# Designing an antibody Fv against a MarR family regulator

The target is a DNA-binding MarR family transcriptional regulator from Actinomycetota.

Target sequence: MEAVADTLELLRRASLVVASIEDALAGTDLTVDRWRALACIESSPGCSMSDVIDALVIPSTSATRIVDFLVEIGAIFRTVSPRDRRRTTLRLSSHGQALLRDVEPTIVGAIGVKPQSVSPL

Starting Fv, numbered sequentially along each chain: VH: QVQLKESGPGLVAPSQSLSITCTVSGLPLSEIFLNWVRQPPGKGLEWLGMIGLRGYATYNSTLKSRLSISKDNSKSQIFLKMNSLQTIDDARYYCVRTDFEEGRLDYWGQGTLVTVSA VL: QAVVTQESALTTSPGETVTLTCRSSTGAIRDSHLVNWVQEKPDHLFTGLIGATSNRVPGVPARFSGSLIGDKAALTITGAQTEDEAIYFCALLRLLSWVFGGGTKLTVL

Folding the sequences together gives this model.
Amino acid sequence: MEAVADTLELLRRASLVVASIEDALAGTDLTVDRWRALACIESSPGCSMSDVIDALVIPSTSATRIVDFLVEIGAIFRTVSPRDRRRTTLRLSSHGQALLRDVEPTIVGAIGVKPQSVSPL
Amino acid sequence: QVQLKESGPGLVAPSQSLSITCTVSGLPLSEIFLNWVRQPPGKGLEWLGMIGLRGYATYNSTLKSRLSISKDNSKSQIFLKMNSLQTIDDARYYCVRTDFEEGRLDYWGQGTLVTVSA
Amino acid sequence: QAVVTQESALTTSPGETVTLTCRSSTGAIRDSHLVNWVQEKPDHLFTGLIGATSNRVPGVPARFSGSLIGDKAALTITGAQTEDEAIYFCALLRLLSWVFGGGTKLTVL
């Protein structure tokens, strides 16, 4: 009972954080998952599509659409691995890095104003 | 060598629509990012919008309701359409390449002059 | 709402060092704004000079350099030449949108 209640509260808090971030990103070209993908690629330059899928915990079809959009707008580059032509690697463009810096204060503000903070209880 | 050339109508009546074409040579249009920029007479530059690799366009928020940017990769052309022209829209209109890897607005067309008058 | 401000005009002499500045109404200019400098010569000839604060476009003379100074971006011409007489614009990238300054007319006498 207590483990189930803790899990439900965690899910509620996560949903509120996602909603706050989506609200903060309104009017930009980013969704929460597009932002998360950029952040993932920034922290792991040269990562693969499977690395993005694993980090974001999303279906492969969703990861493909997100990455395709970020390539479309010039925020990331897709490169074919020299040793495996079926494998692609991902890195940020200078514009992708700039976009992350532009939204960072808004994201930090959204996280800092959520109705409840996450508690170790 | 990348070259950009704009062509447009020159003279447009008030309240009518503007259509300008940018023809690109030297690189496939599917591999480059292009912007529209204008300069009113005796004034500075104003960014109008950009078009992505497959046609997703972003726009200057103050002008967005009147603008449409599109492309035809097979013709190596991008297009600017602007509705409801007024004399404030008098300007030289340029297409400009963005080098996203290096962060530069590096190649500029010669521009095409548009005058809005009766 | 960013307003980008530049000196309206500057005068220099051949061989002198001149610095043009660019300021944003929304705060300090940073490397993430990918500052560009663009030159306009007669008749309406635009040439990209610098992007990403200091990254010269290939073929641009080394006398042109870009930097951040305090809260502003700067274009420095070390040893100005008569052909450098032009209008210079800065541009900042914000949320994948470019915002241009009003331009500085540089006269070289």
């Amino acid at each position: 009972m207590e483990a189930v209640a803790d899990t439900l509260e965690l899910l509620r808090r996560a949903s509120l954080v996602v909603a706050s971030i989506e609200d903060a990103l309104a009017g930009t070209d980013l969704t929460v998952d597009r932002w998360r993908a950029l952040a993932c690629i920034e922290s792991s330059p040269g990562c693969s599509m499977s690395d993005v899928i694993d980090a974001l915990v999303i279906p492969s079809t969703s990861a493909t659409r997100i990455v395709d959009f970020l390539v479309e707008i010039g925020a990331i580059f897709r490169t074919v691995s020299p040793r495996d032509r079926r494998r692609t690697t991902l890195r940020l463009s200078s514009h992708g890095q700039a976009l992350l810096r532009d939204v960072e204060p808004t994201i930090v503000g959204a996280i800092g104003v959520k109705p409840q903070s996450v508690s170790p209880l | 060598q990348v070259q950009l050339k704009e062509s447009g109508p020159g003279l447009v009546a008030p309240s009518q629509s503007l259509s300008i074409t940018c023809t690109v040579s030297g690189l496939p249009l599917s591999e480059i990012f292009l912007n529209w920029v204008r300069q009113p007479p005796g004034k500075g530059l104003e960014w109008l919008g950009m078009i992505g690799l497959r046609g997703y366009a972003t726009y200057n928020s103050t002008l967005k309701s009147r603008l449409s940017i599109s492309k035809d990769n097979s013709k190596s052309q991008i297009f600017l359409k602007m509705n409801s022209l007024q004399t404030i829209d008098d300007a030289r209109y340029y297409c400009v390449r963005t080098d996203f890897e290096e962060g530069r607005l590096d190649y500029w067309g010669q521009g095409t002059l548009v005058t809005v008058s009766a | 709402q960013a307003v980008v401000t530049q000196e309206s005009a500057l005068t220099t002499s051949p061989g002198e060092t001149v610095t043009l500045t660019c300021r944003s109404s929304t705060g300090a200019i940073r490397d993430s704004h990918l500052v560009n400098w663009v030159q306009e010569k007669p008749d309406h000839l635009f040439t990209g000079l610098i992007g990403a604060t200091s990254n010269r476009v290939p073929g641009v003379p080394a006398r042109f350099s870009g930097s951040l100074i305090g809260d502003k971006a700067a274009l420095t011409i070390t040893g100005a030449q008569t052909e450098d007489e032009a209008i210079y614009f800065c541009a900042l990238l914000r949320l994948l949108s470019w915002v241009f300054g009003g331009g500085t007319k540089l006269t070289v006498l």

Every structure and every effect on binding described here is predicted by computation rather than measured.

## The CDR-H3 loop

Q: What does heavy E101Q do in CDR-H3?

A: Predicted binding is reduced. Glutamine still rests against target F77 and hydrogen-bonds to target S94 through its backbone, but it cannot make glutamate's salt bridge with target R91. The missing charge is a likely cause, although the bridge from light R94 to target D102 also disappears.

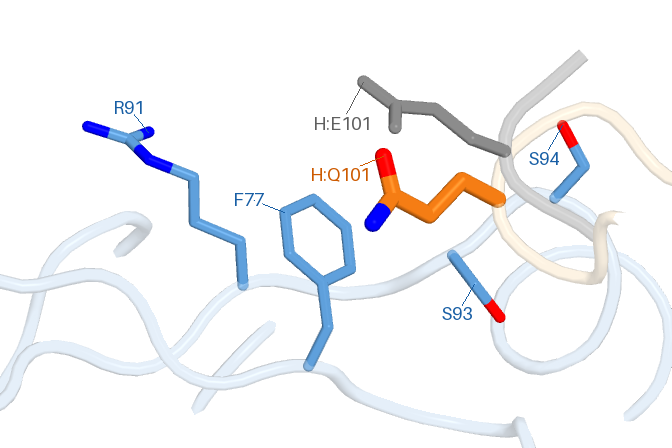
Heavy E101Q, with the old side chain in gray, the new one in orange, and target F77, R91 and S94 in blue. These views use one predicted model apiece and draw its polar contacts as dashes; the text counts only contacts that most of the models share.

Q: How does heavy E101V fare at the same position?

A: It is predicted to be deleterious. Valine keeps the contact with target F77 but also forfeits the bridge to target R91. The binder shifts, and heavy L53 and G55 lose backbone hydrogen bonds to target E72. Both uncharged replacements suggest that this position prefers an acid.

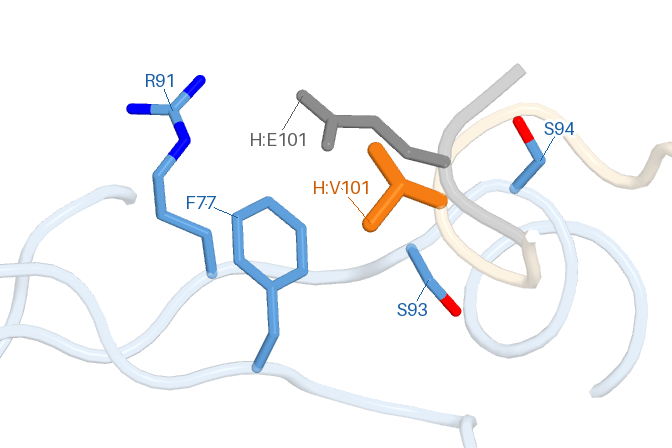
Heavy E101V beside target F77, R91 and S94.

Q: What about the adjacent replacement, heavy F100Q?

A: Predicted binding is improved, and this candidate becomes the parent sequence. Like phenylalanine, glutamine lies against target G74 and H95. Its amide adds a hydrogen bond to that histidine, and backbone bonds form with target S94. A side chain that can both pack and hydrogen-bond seems to suit this polar spot.

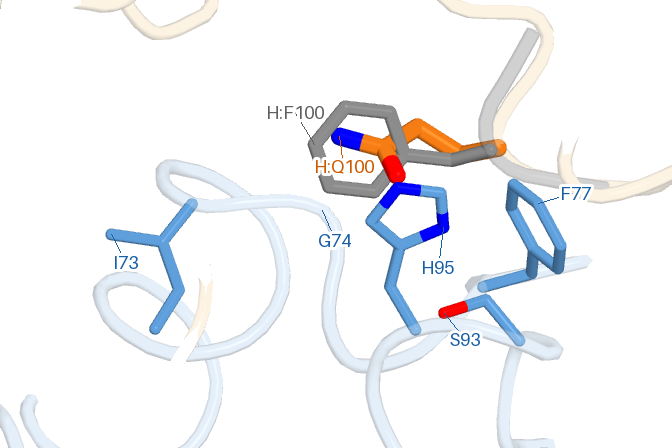
Heavy F100Q with target G74, S93 and H95.

## Light and heavy loops across the site

Q: What follows from light R94K in CDR-L3?

A: The replacement is predicted to be neutral and is not kept. Arginine forms a salt bridge with target D102, whereas the shorter lysine only grazes it. This particular bridge appears dispensable.

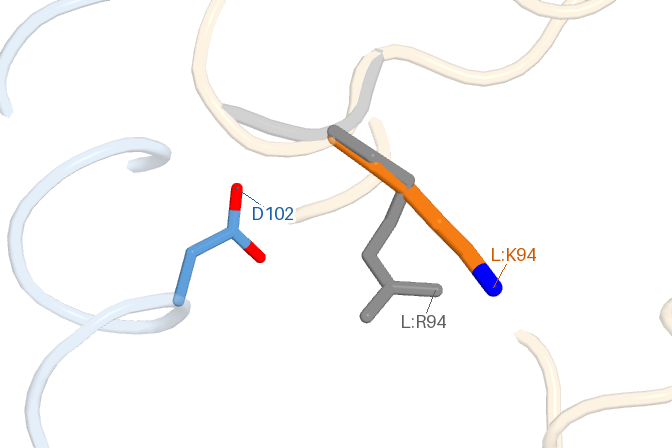
Light R94K near target D102.

Q: How does heavy F33Y in CDR-H1 compare with the parent sequence?

A: Predicted binding is unchanged, so phenylalanine stays. Both rings cover target I73 and G74, and tyrosine's hydroxyl adds a hydrogen bond to the backbone of target V71. Heavy Q100 and G103 meanwhile lose backbone bonds to target S94, which may offset the gain.

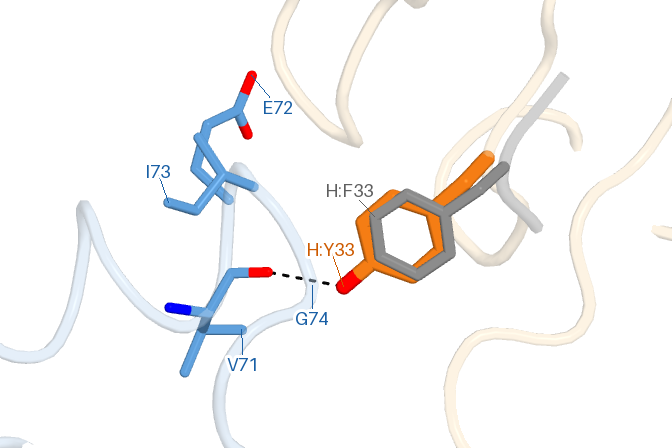
Heavy F33Y alongside target V71, I73 and G74.

Q: What happens with heavy F33M/Y56W, spanning CDR-H1 and CDR-H2?

A: The pair is predicted to be deleterious. Methionine preserves the packing against target I73 and G74. Tryptophan still meets target F69, E72 and I73, but touches target D29 without tyrosine's hydrogen bond. Heavy Q100 also loses its side-chain bond to target H95. These polar losses may matter, though neither replacement can be blamed alone.

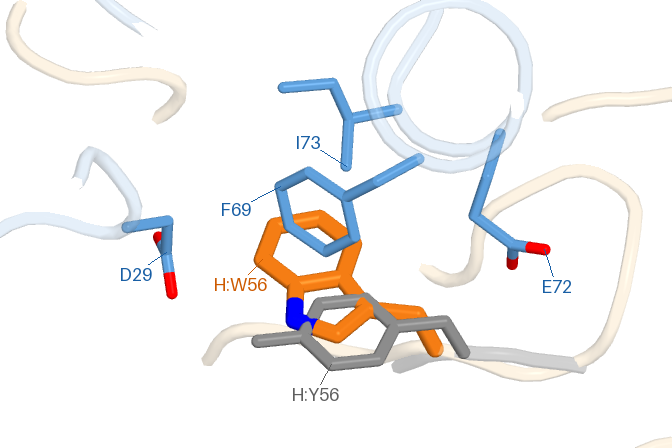
Heavy Y56W among target D29, F69, E72 and I73.

Q: And heavy Q100F/light L93P, in CDR-H3 and CDR-L3?

A: Together they reduce predicted binding. Restoring phenylalanine removes glutamine's hydrogen bond to target H95, and proline scarcely reaches that histidine, which leucine packed against. The bridge from heavy E101 to target R91 is lost too. Undoing the earlier gain probably contributes, while proline's share is unknown.

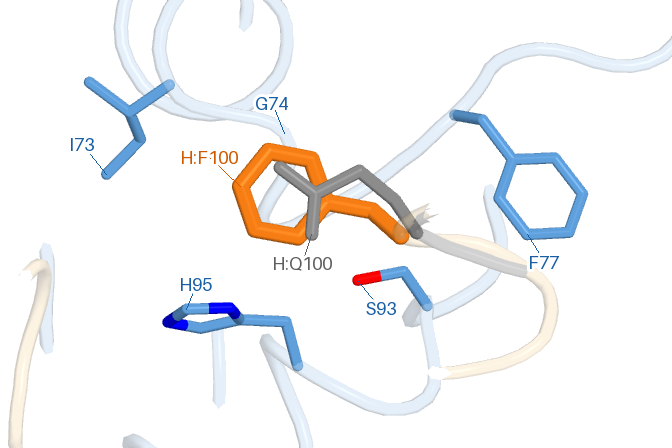
Heavy Q100F with target G74, S93 and H95.

Q: What is the effect of heavy G55R/light L34I, in CDR-H2 and CDR-L1?

A: The predicted effect is neutral, and neither replacement is carried forward. Arginine simply repeats glycine's backbone hydrogen bond to target E72. Isoleucine retains leucine's contact with target S94 but gives up target H95 and A98, and the bridge to target R91 disappears. The contacts do not explain why these losses are tolerated.

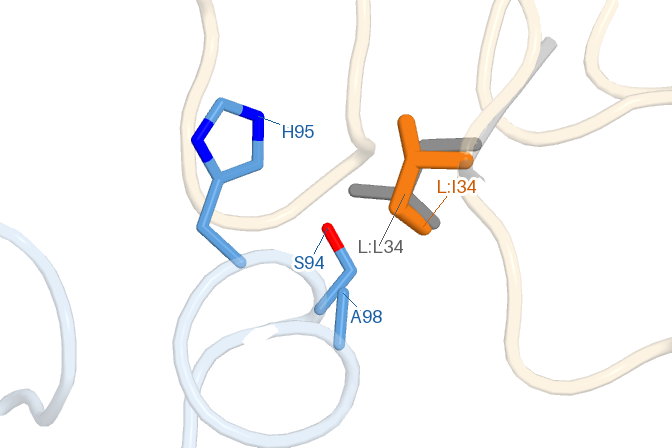
Light L34I next to target S94, H95 and A98.

## The CDR-H2 loop

Q: What does heavy R54M do?

A: Predicted binding is reduced. Methionine, like arginine, lies against target E72 and bonds to it through the backbone, so the contacts offer no explanation.

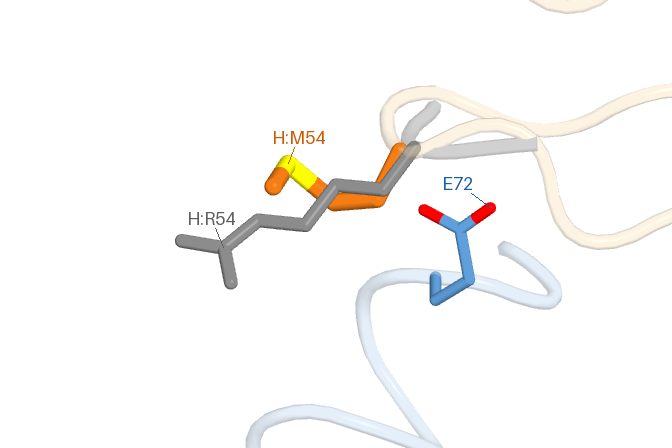
Heavy R54M beside target E72.

Q: How does heavy T58I fare, further along the loop?

A: It is predicted to be beneficial and joins heavy F100Q in the parent sequence. Threonine only brushes target D29, while isoleucine packs against it. The larger side chain plausibly fills spare room, and the gain comes despite heavy Q100 and G103 losing backbone bonds to target S94.

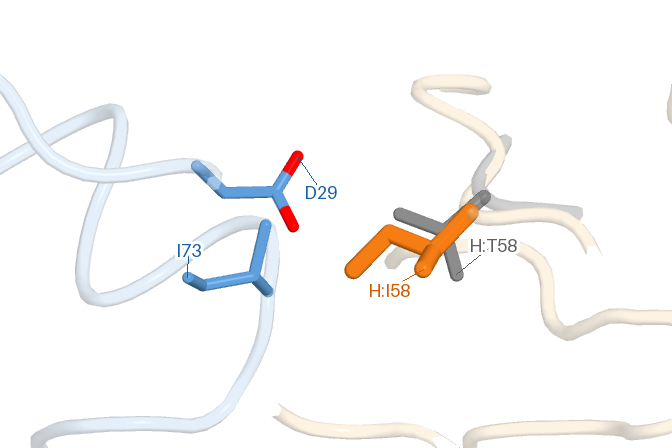
Heavy T58I near target D29 and I73.

Q: What comes of heavy L53F?

A: This candidate has reduced predicted binding. Either side chain touches target V71, but with phenylalanine the backbone hydrogen bonds to target E72 vanish. The bulky ring may hold the main chain out of bonding position.

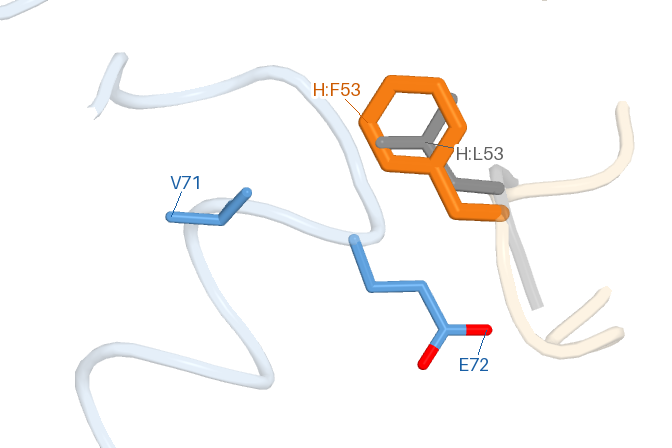
Heavy L53F with target V71 and E72.

Q: What about heavy R54W?

A: Predicted binding is unchanged, and arginine is retained. Tryptophan keeps the packing and backbone bond with target E72 and also reaches target V71. Since it is uncharged like methionine, a positive charge seems unnecessary here; its broader surface may supply compensation that methionine cannot.

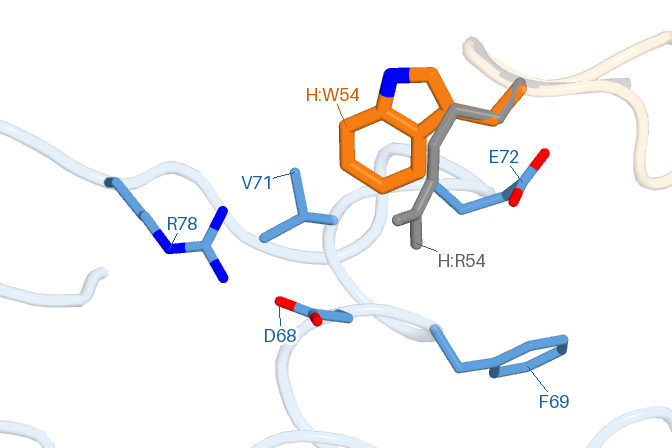
Heavy R54W alongside target D68, V71 and E72.

## CDR-L3 and the neighboring heavy loops

Q: What happens with light W98S in CDR-L3?

A: It is predicted to be strongly deleterious. Tryptophan makes only glancing contact with target H95, and serine has no stable target contact. Nearby, light L95 loses its backbone hydrogen bond to target D102. So large an effect from so little direct contact suggests that the ring supports the loop or the pairing of the two chains.

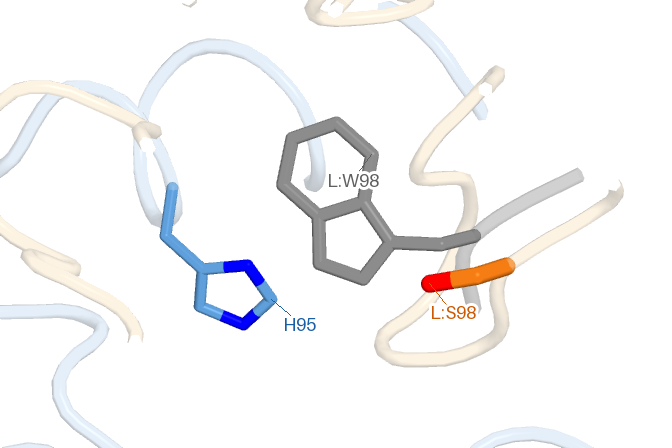
Light W98S near target H95.

Q: How does heavy E101D/light L93N, in CDR-H3 and CDR-L3, compare?

A: The combination is predicted to be neutral, leaving the parent sequence as it is. Aspartate, though shorter than glutamate, maintains the bridge to target R91 and the contact with target F77. Asparagine largely loses leucine's packing against target H95, and light R94 now touches target D102 without a salt bridge. Keeping the acid may be why the heavy-chain replacement is tolerated.

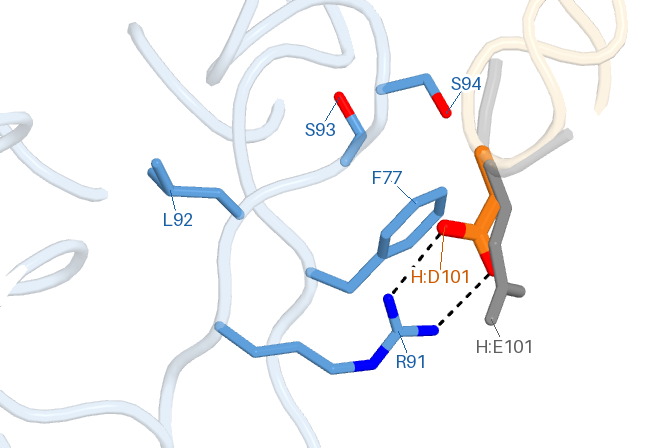
Heavy E101D with target F77, R91, L92 and S94.

Q: What does heavy E101D/light S97R do in the same two loops?

A: Predicted binding is improved, and both replacements enter the parent sequence. Aspartate preserves glutamate's contacts with target F77, R91 and S94. Where serine had no lasting contact, the long, positive arginine forms a salt bridge with target D29. Heavy Q100 and G103 also regain backbone bonds to target S94. The new bridge is a plausible reason for the gain, but neither replacement is tested alone.

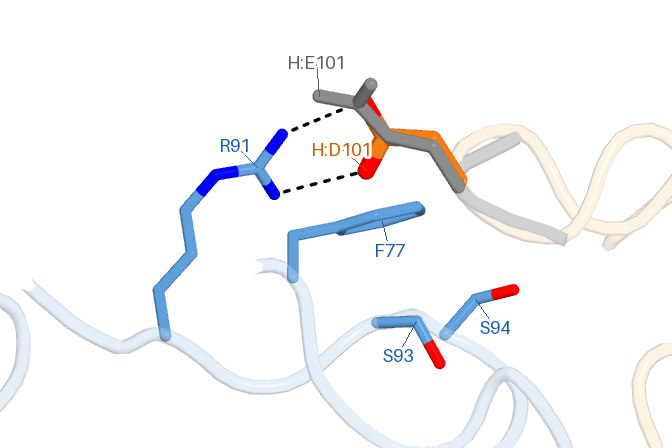
Heavy E101D beside target F77, R91 and S94.

Q: What is the effect of heavy I58L in CDR-H2?

A: It leaves predicted binding unchanged, so isoleucine stays. Isoleucine sits against target D29 and I73, whereas leucine only skims the aspartate, and heavy Y56 loses its hydrogen bond to that residue. Why this costs so little is unclear from the contacts.

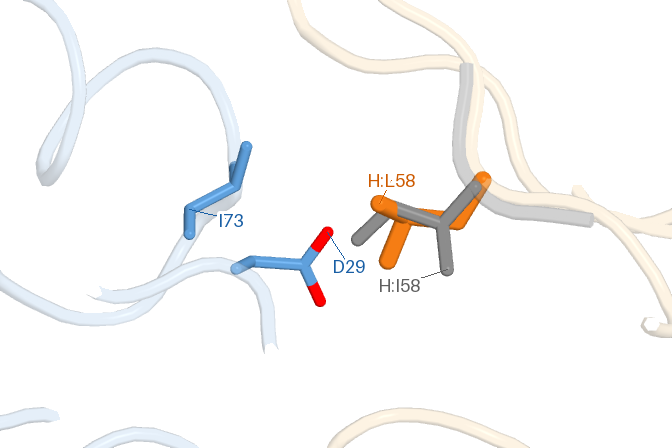
Heavy I58L near target D29 and I73.

## The whole interface

The best design overall carries heavy T58I/F100Q/E101D and light S97R. Its predicted binding is greatly improved over the start, and its interface is modelled with confidence.

Final sequence: VH: QVQLKESGPGLVAPSQSLSITCTVSGLPLSEIFLNWVRQPPGKGLEWLGMIGLRGYAIYNSTLKSRLSISKDNSKSQIFLKMNSLQTIDDARYYCVRTDQDEGRLDYWGQGTLVTVSA VL: QAVVTQESALTTSPGETVTLTCRSSTGAIRDSHLVNWVQEKPDHLFTGLIGATSNRVPGVPARFSGSLIGDKAALTITGAQTEDEAIYFCALLRLLRWVFGGGTKLTVL

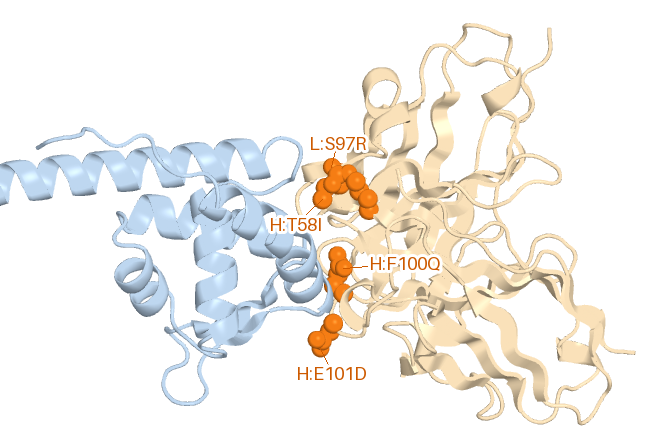
The final complex, with the target in pale blue, the binder in pale orange and the side chains that differ from the start as orange spheres.

In CDR-H3, the predictions favor glutamine at heavy 100 to hydrogen-bond with target H95, and an acid at heavy 101 facing target R91. In CDR-H2, they favor leucine at heavy 53, with the loop's backbone bonded to target E72, and arginine or tryptophan at heavy 54. Around target D29, the favored design combines tyrosine at heavy 56, isoleucine or leucine at heavy 58, and arginine at light 97. Heavy F33 and light L96 provide nonpolar packing against target I73.

The predictions argue against uncharged residues at heavy 101, phenylalanine at heavy 53, methionine at heavy 54, and the pairs heavy F33M/Y56W and heavy Q100F/light L93P. Above all, they favor keeping the large aromatic side chain of light W98, even though it hardly meets the target.